The binder covers a patch of a DUF2188 domain-containing protein from Cupriavidus where a helix lies beside strands and a loop. The helix offers hydrophobic side chains and arginines, while the strands and loop offer further hydrophobic surface and exposed backbone.

Target sequence: MLGDFVVLPARGGWALKVDGAATAILEYETREEAASIGALMAARRGVSLLIWDEDGGCACVQACAPTLP

The starting binder is a nanobody (VHH), numbered sequentially along its chain: DVQLVESGGGLVQPGGSLRLSCAYSGSILSFKEGDWYRQAPGKERELVAGITVLLDPSADSTNYADSVKGRFTISRDSAKNTVYLQMNSLKPEDTAVYYCNALRVVSGRLYDYWGQGTQVTVSS

Predicted complex (target, then binder):
């Protein structure tokens, strides 16, 4: 997906990444923090956010569609 | 506060090239994203190209709209505090006002900064 963002488990917390990138943009203690920032960044660029499950082995796809005004 | 100033726009024939510059009045290193958007008459503003700064300081991530991929290249020069958009093989549908944008992420909040825009016109 072109320029989409991903939230996934990382050592000691949760990473916010650009899909396909080797390293994270930012890291947070909780999934909720990473997802909140990721959703705002995705909406701003008009791209989707993919959020992974805590299990790491099962991907949970949740596109946060851009919201108006 | 940081100000962004675009330059390099103008009138060009189809197939031509332009390089846009976005000069930051302060350090570019404090931002997580440096992007170019465009807005054509009667259309919504769209992302053209973006740089995302990663935690690994040796790497940036770049992304492009499908309509410009292979023709446009975004880059930055941290020593000059400038983000560039090299536009090659220009087409009439690239005609738009081009805006640069910078994103700072602090304490769970996004702060974005916009330039005033530069006109690019591709016409015979």
């Amino acid at each position: 997906m072109l320029g989409d963002f991903v939230v996934l488990p990382a050592r000691g917390g949760w990473a916010l990444k650009v899909d396909g990138a080797a390293t994270a943009i930012l890291e947070y203690e909780t999934r909720e923090e990473a997802a909140s920032i990721g959703a705002l960044m995705a909406a701003r660029r008009g791209v989707s956010l993919l959020i992974w499950d805590e299990d790491g082995g099962c991907a949970c796809v949740q596109a946060c569609a851009p919201t108006l005004p | 506060d940081v100000q962004l100033v675009e330059s390099g726009g103008g009138l060009v024939q189809p197939g031509g090239s332009l390089r846009l510059s976005c000069a930051y009045s302060g350090s570019i290193l404090s931002f997580k994203e440096g992007d170019w958007y465009r807005q054509a008459p009667g259309k919504e503003r769209e992302l053209v190209a973006g740089i995302t700064v990663l935690l690994d300081p040796s790497a940036d991530s770049t992304n492009y709209a499908d309509s410009v991929k292979g023709r446009f290249t975004i880059s930055r020069d941290s020593a000059k505090n400038t983000v560039y958009l090299q536009m090659n093989s220009l087409k009439p549908e690239d005609t738009a006002v081009y805006y640069c944008n910078a994103l700072r992420v602090v304490s769970g909040r996004l702060y974005d900064y916009w330039g005033q825009g530069t006109q690019v016109t591709v016409s015979s």

The structures and effects described here are model predictions, plausible but unverified by experiment.

Initially, the binder's Glu33 and Asp35 in CDR1 form salt bridges with target Arg44 and Arg45. CDR2 lies along target Thr23 to Glu27, and CDR3 rests against the helix. Each design swaps binder residues in the baseline, meaning the best design so far, and the baseline stays unless improved upon.

## Design 1: Thr52 and Leu110

Relative to the baseline, T52Y with L110Y is predicted to make a much poorer binder. In CDR2, Thr52 contacts target Val18 and Ile25 and hydrogen-bonds to Arg45, while Leu110 in CDR3 rests on target Ile37, Leu40 and Met41. The variant has no reliable binding pose. Either ring could crowd its site.

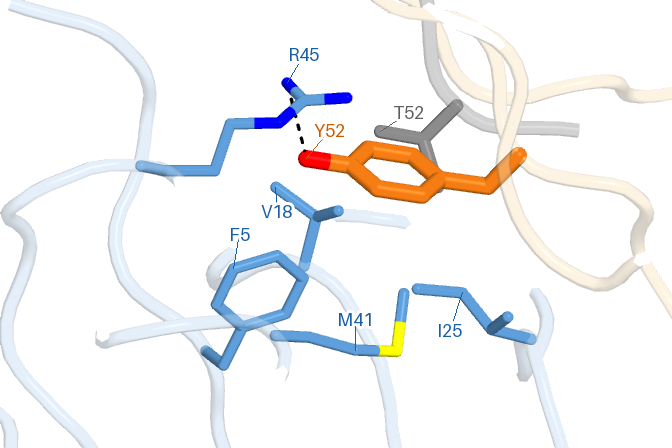
T52Y near target Val18, Ile25 and Arg45, with the old side chain gray, the new one orange and target residues blue. Here and below, any dashes link polar atoms that lie close in one sampled model; some don't hold up in repeat predictions, and the text doesn't count them.

## Design 2: Asp35 and Leu55

D35P with L55Y is a large predicted regression. Proline removes the charge that pairs with both target arginines. Tyrosine replaces a CDR2 leucine that lies across target Ala24 to Glu27 and shares a backbone hydrogen bond with Ala24. The model cannot place the variant confidently, and either swap could be responsible.

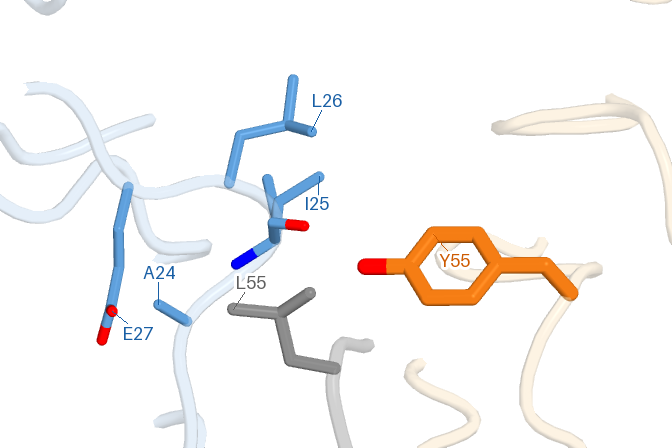
L55Y overlaid on the baseline pose, beside target Ala24 to Glu27.

## Design 3: Gly50 and Leu54

For G50K with L54W, the computed outcome is strongly negative. In CDR2, Gly50 only grazes target Arg45, and Leu54 skims the target loop around Thr23. No dependable pose remains. Lysine may bring unwelcome positive charge near the arginine, and tryptophan may lack room.

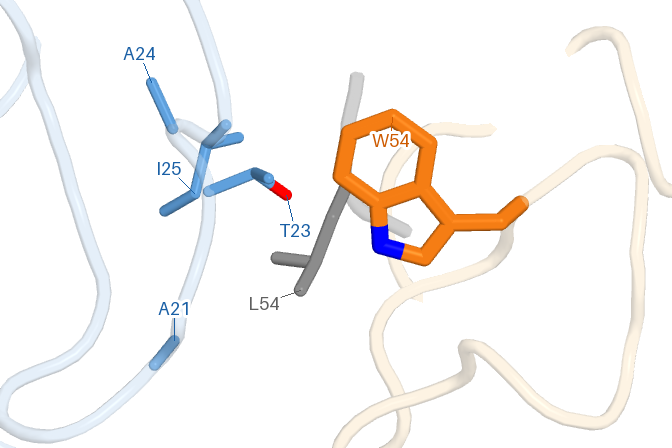
L54W overlaid on the baseline pose, beside target Ala21, Thr23, Ala24 and Ile25.

## Design 4: Leu54 and Leu103

With L54D and L103H, predicted affinity falls sharply. Aspartate puts a charge near target Ile25, and histidine replaces a CDR3 leucine nestled against target Met41 and Arg44. Added polarity at these sites may explain why no convincing complex forms.

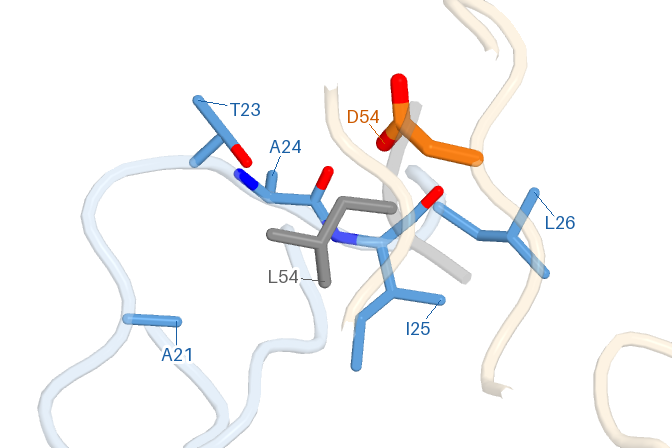
L54D near target Thr23, Ala24, Ile25 and Leu26.

## Design 5: Leu54 and Gly108

The prediction for L54Y with G108N is that binding goes down. Tyr54 gains contact with target Thr23 and Ile25 and hydrogen-bonds to the Thr23 backbone, while Asn108 in CDR3 merely brushes target Tyr28 and Ile37. However, the binder's Lys32 and Leu55 lose their hydrogen bonds to the backbone of target Ile25 and Ala24. The new contacts may come at the cost of alignment along this edge.

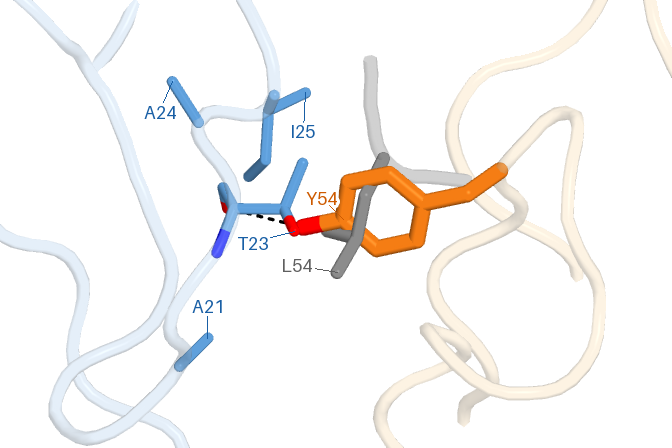
L54Y near target Thr23, Ala24 and Ile25.

## Design 6: Leu55 and Val105

L55P with V105N is predicted to make a far poorer binder than the baseline. Proline lacks an amide hydrogen and restricts the backbone, which could disturb the pairing with target Ala24. Asparagine makes CDR3's hydrophobic contact with target Leu26 polar. The pose becomes uncertain.

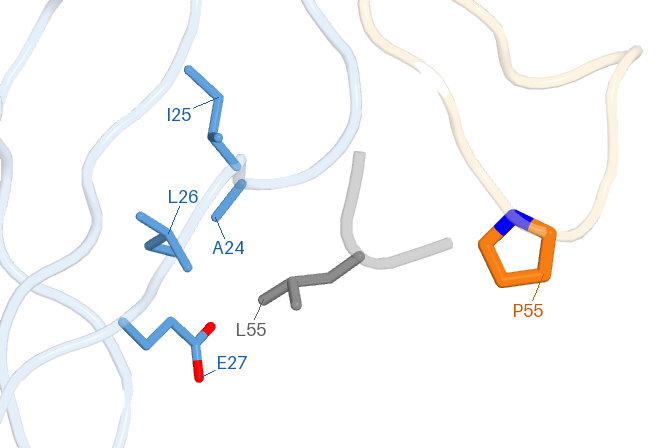
L55P overlaid on the baseline pose, beside target Ala24 to Glu27.

## Design 7: Leu55 and Leu103

L55A with L103P marks a steep computed decline, leaving no trustworthy pose. Alanine probably cannot cover the target strand as leucine does. Proline may distort CDR3 where Leu103 meets target Met41 and Arg44.

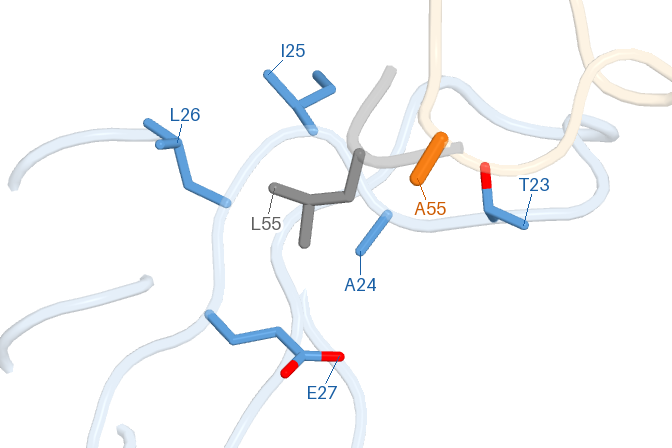
L55A overlaid on the baseline pose, beside target Thr23 to Glu27.

## Design 8: Glu33, Leu55, Asn101 and Leu103

The computed result of E33D, L55M, N101D and L103I is heavily unfavorable. Each swap looks mild, but together they shorten a salt-bridging side chain, reshape two hydrophobic contacts and alter Asn101, which hydrogen-bonds to target Arg44. With no credible pose, their effects cannot be separated.

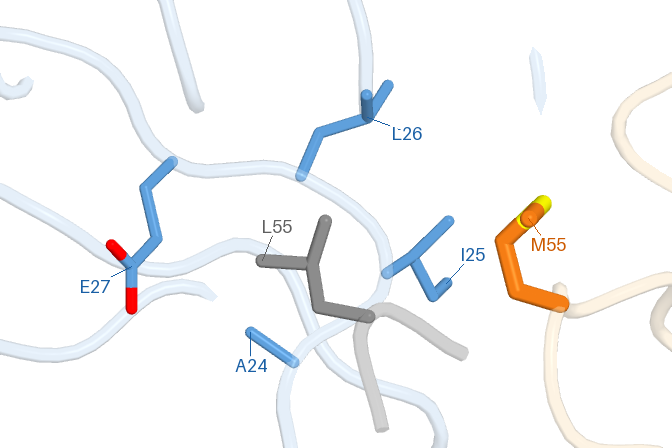
L55M overlaid on the baseline pose, beside target Ala24 to Glu27.

## Design 9: Gly34 and Thr52

With G34N and T52I, predicted affinity rises. Position 34 in CDR1 has no steady target contact before or after. Ile52 gives up threonine's hydrogen bond but touches target Phe5 and Arg45 as well as Val18 and Ile25, so a hydrophobic side chain seems to suit this site, although the swap is not tested alone.

The binder's Leu54 also settles onto target Ile25, and its framework Asn63 gains a hydrogen bond to Arg45 as Ile51 loses one. This design becomes the baseline.

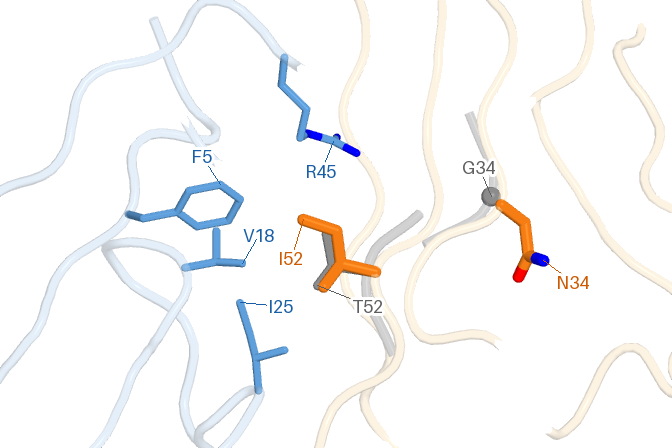
T52I and G34N, with target Phe5, Val18, Ile25 and Arg45.

## Design 10: Lys32 and Ile52

For K32F with I52K, the forecast is much weaker binding, without a reliable pose. Phenylalanine cannot make a side-chain hydrogen bond to the backbone of target Ile25, which Lys32 engages from CDR1. Lysine at 52 would put positive charge in a hydrophobic site beside target Arg45.

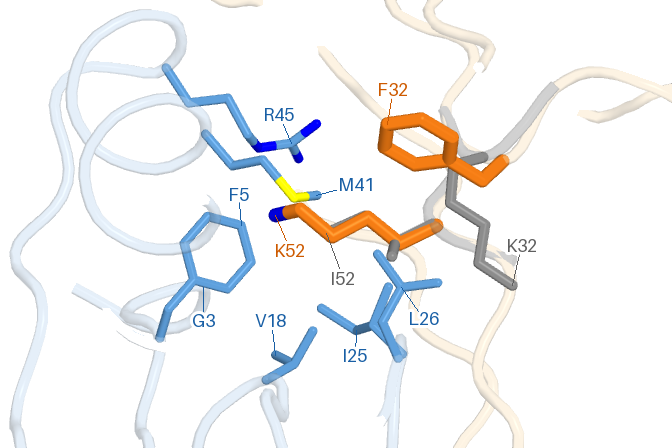
I52K and K32F overlaid on the baseline pose, with target Phe5, Val18, Ile25, Leu26 and Arg45.

## Design 11: Asp56 and Val105

Relative to the baseline, D56Y with V105Y gives a poorer predicted binder. Tyr105 keeps valine's contact with target Leu26, reaches Ile37 and Tyr28, and hydrogen-bonds to the latter. Tyr56 in CDR2 loses aspartate's contact with target Thr23. That loss may matter, but the contacts do not clearly explain the decline.

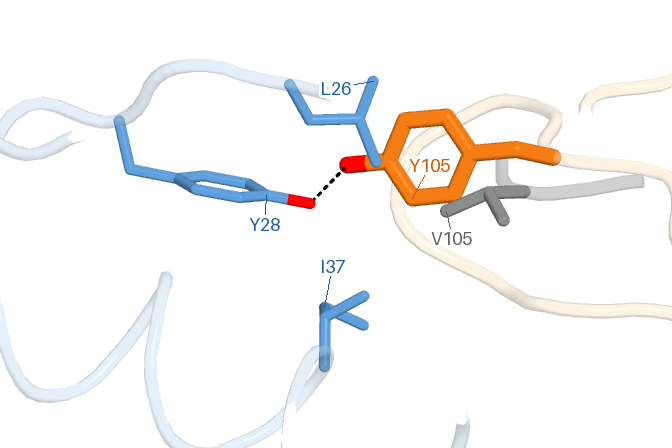
V105Y near target Leu26, Tyr28 and Ile37.

## Design 12: Gly108 and Asp112

G108A with D112Y brings essentially no predicted change. Ala108 only brushes target Tyr28 and Ile37. In CDR3, Tyr112 lies against target Arg44 in place of aspartate's salt bridge. The binder's Ser107 gains a backbone hydrogen bond to target Tyr28, while its Leu103 leaves Arg44. Gains and losses may cancel, and neither swap is kept.

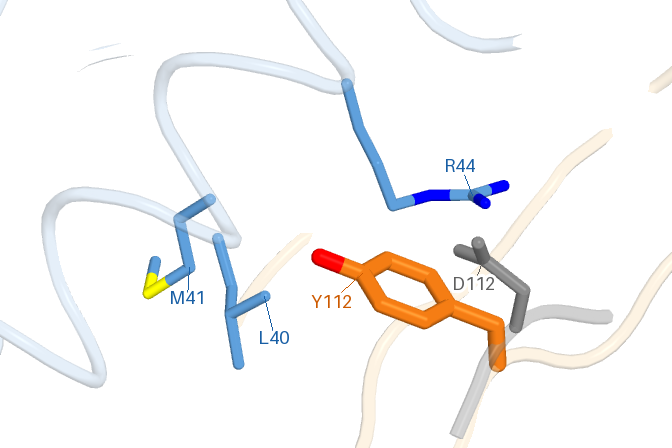
D112Y near target Leu40, Met41 and Arg44.

## Design 13: Glu33, Ile52, Leu54 and Leu103

The computed outcome of E33D, I52T, L54M and L103K is strongly negative, and the binder cannot be placed with confidence. Threonine and methionine alter CDR2's hold on target Ile25, though the starting design accommodates Thr52. Likelier causes are aspartate's shorter reach toward the target arginines and lysine's positive charge beside Arg44.

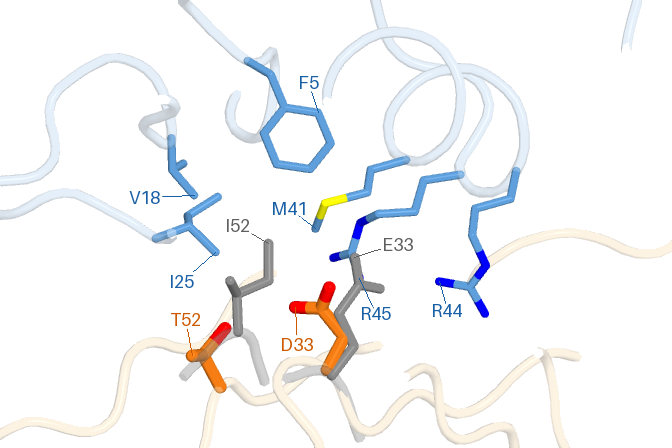
E33D and I52T overlaid on the baseline pose, with target Phe5, Val18, Ile25, Met41, Arg44 and Arg45.

## Design 14: Ser107 and Gly108

With S107N and G108T in CDR3, affinity is expected to increase. Ser107 has no steady contact, whereas Asn107 makes a backbone hydrogen bond to target Tyr28. Thr108 rests against target Tyr28, Glu33 and Ile37, where glycine only grazes Ile37. The binder's Ile52 slips off target Val18.

Design 12 gains a similar hydrogen bond without benefit, so threonine's fuller contact may be the difference. Both swaps enter the baseline.

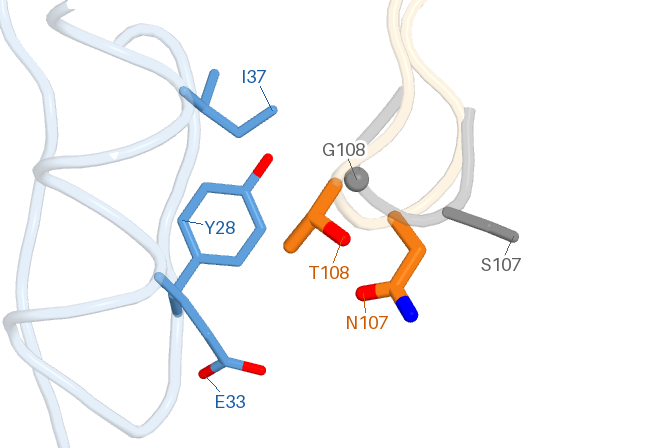
G108T and S107N near target Tyr28, Glu33 and Ile37.

## Design 15: Ile28 and Tyr111

For I28T in CDR1 with Y111R in CDR3, predicted binding is down. Neither position steadily touches the target before or after, so the effect is presumably indirect. The binder's Val105 gains target Ile37, but its Thr108 loses that contact, its Glu33 leaves target Met41, and its framework Tyr37 loses a hydrogen bond to the Arg44 backbone.

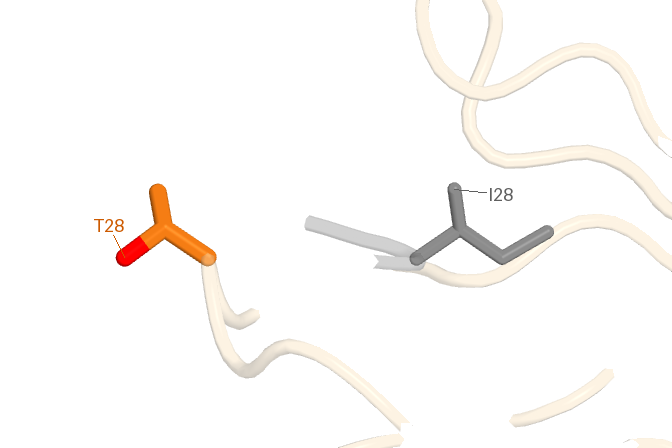
I28T, with the old binder overlaid on the new pose and no target residue close enough to draw.

## Design 16: Ile28, Val53, Leu110 and Tyr111

Relative to the baseline, I28T, V53I, L110Y and Y111R together make a better predicted binder. Thr28 and Arg111 again make no steady contact, and Ile53 in CDR2, like valine, just brushes target Ile25. Tyr110 touches only target Leu40, giving up Ile37 and Met41. The binder's Leu103 shifts from target Met41 to Leu40, Val105 replaces Thr108 on target Ile37, and Ile52 regains target Val18. The binder's Tyr37 again loses its hydrogen bond.

Comparison with design 15 credits V53I, L110Y or both, perhaps through repacking, though the contacts give no clear cause. Tyr110's acceptance here also suggests that Tyr52 is the obstacle in design 1. All four swaps are kept.

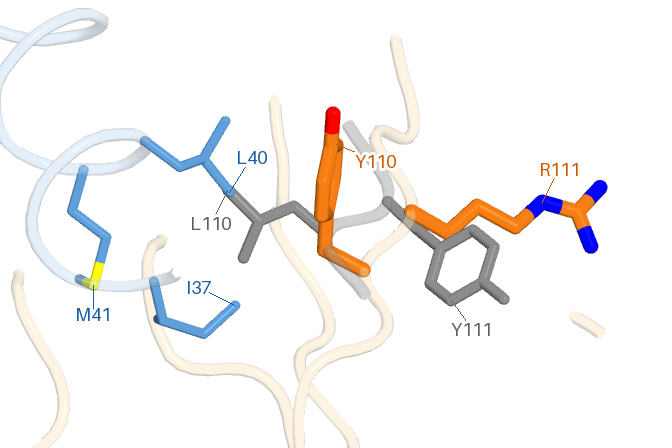
L110Y and Y111R, with target Ile37, Leu40 and Met41.

## The resulting binder

Design 16 is the best overall, carrying I28T, G34N, T52I, V53I, S107N, G108T, L110Y and Y111R. It is predicted to bind far better than the starting design, with moderate confidence in the interface.

Final sequence: DVQLVESGGGLVQPGGSLRLSCAYSGSTLSFKENDWYRQAPGKERELVAGIIILLDPSADSTNYADSVKGRFTISRDSAKNTVYLQMNSLKPEDTAVYYCNALRVVNTRYRDYWGQGTQVTVSS

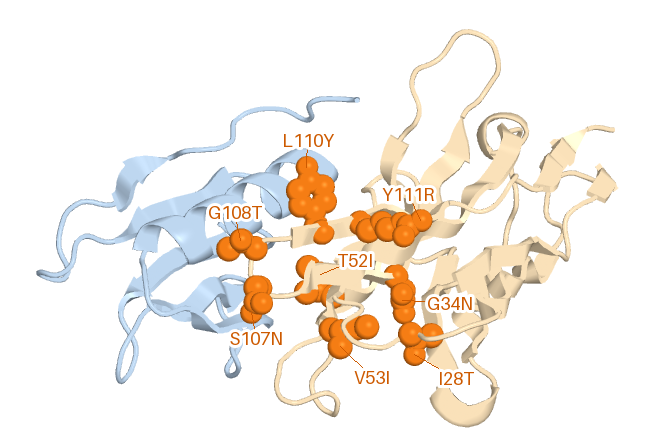
The final complex, with the target pale blue, the binder pale orange and side chains that differ from the start as orange spheres.

## What the target asks of a binder

The predictions favor acidic and polar partners for target Arg44 and Arg45, supplied by the binder's Glu33, Asp35, Asn63, Asn101 and Asp112, the last apparently replaceable. They favor a branched hydrophobic residue at binder position 52, against target Phe5, Val18 and Ile25. Along the target's strand edge, the preferred designs keep the binder's Leu54, Leu55 and Asp56, together with the hydrogen bonds from its Lys32 and Leu55 to the target backbone.

In CDR3, the predictions favor Leu103, Val105 and Tyr110 over the target's hydrophobic Leu26, Ile37 and Leu40, with the compact, polar Asn107 and Thr108 near target Tyr28 and Glu33. They disfavor designs with lysine near the target arginines, aromatic rings at binder positions 52 and 54 to 56, or proline at contact positions. Because every swap is tested alongside others, these preferences are firmer for combinations than for single residues.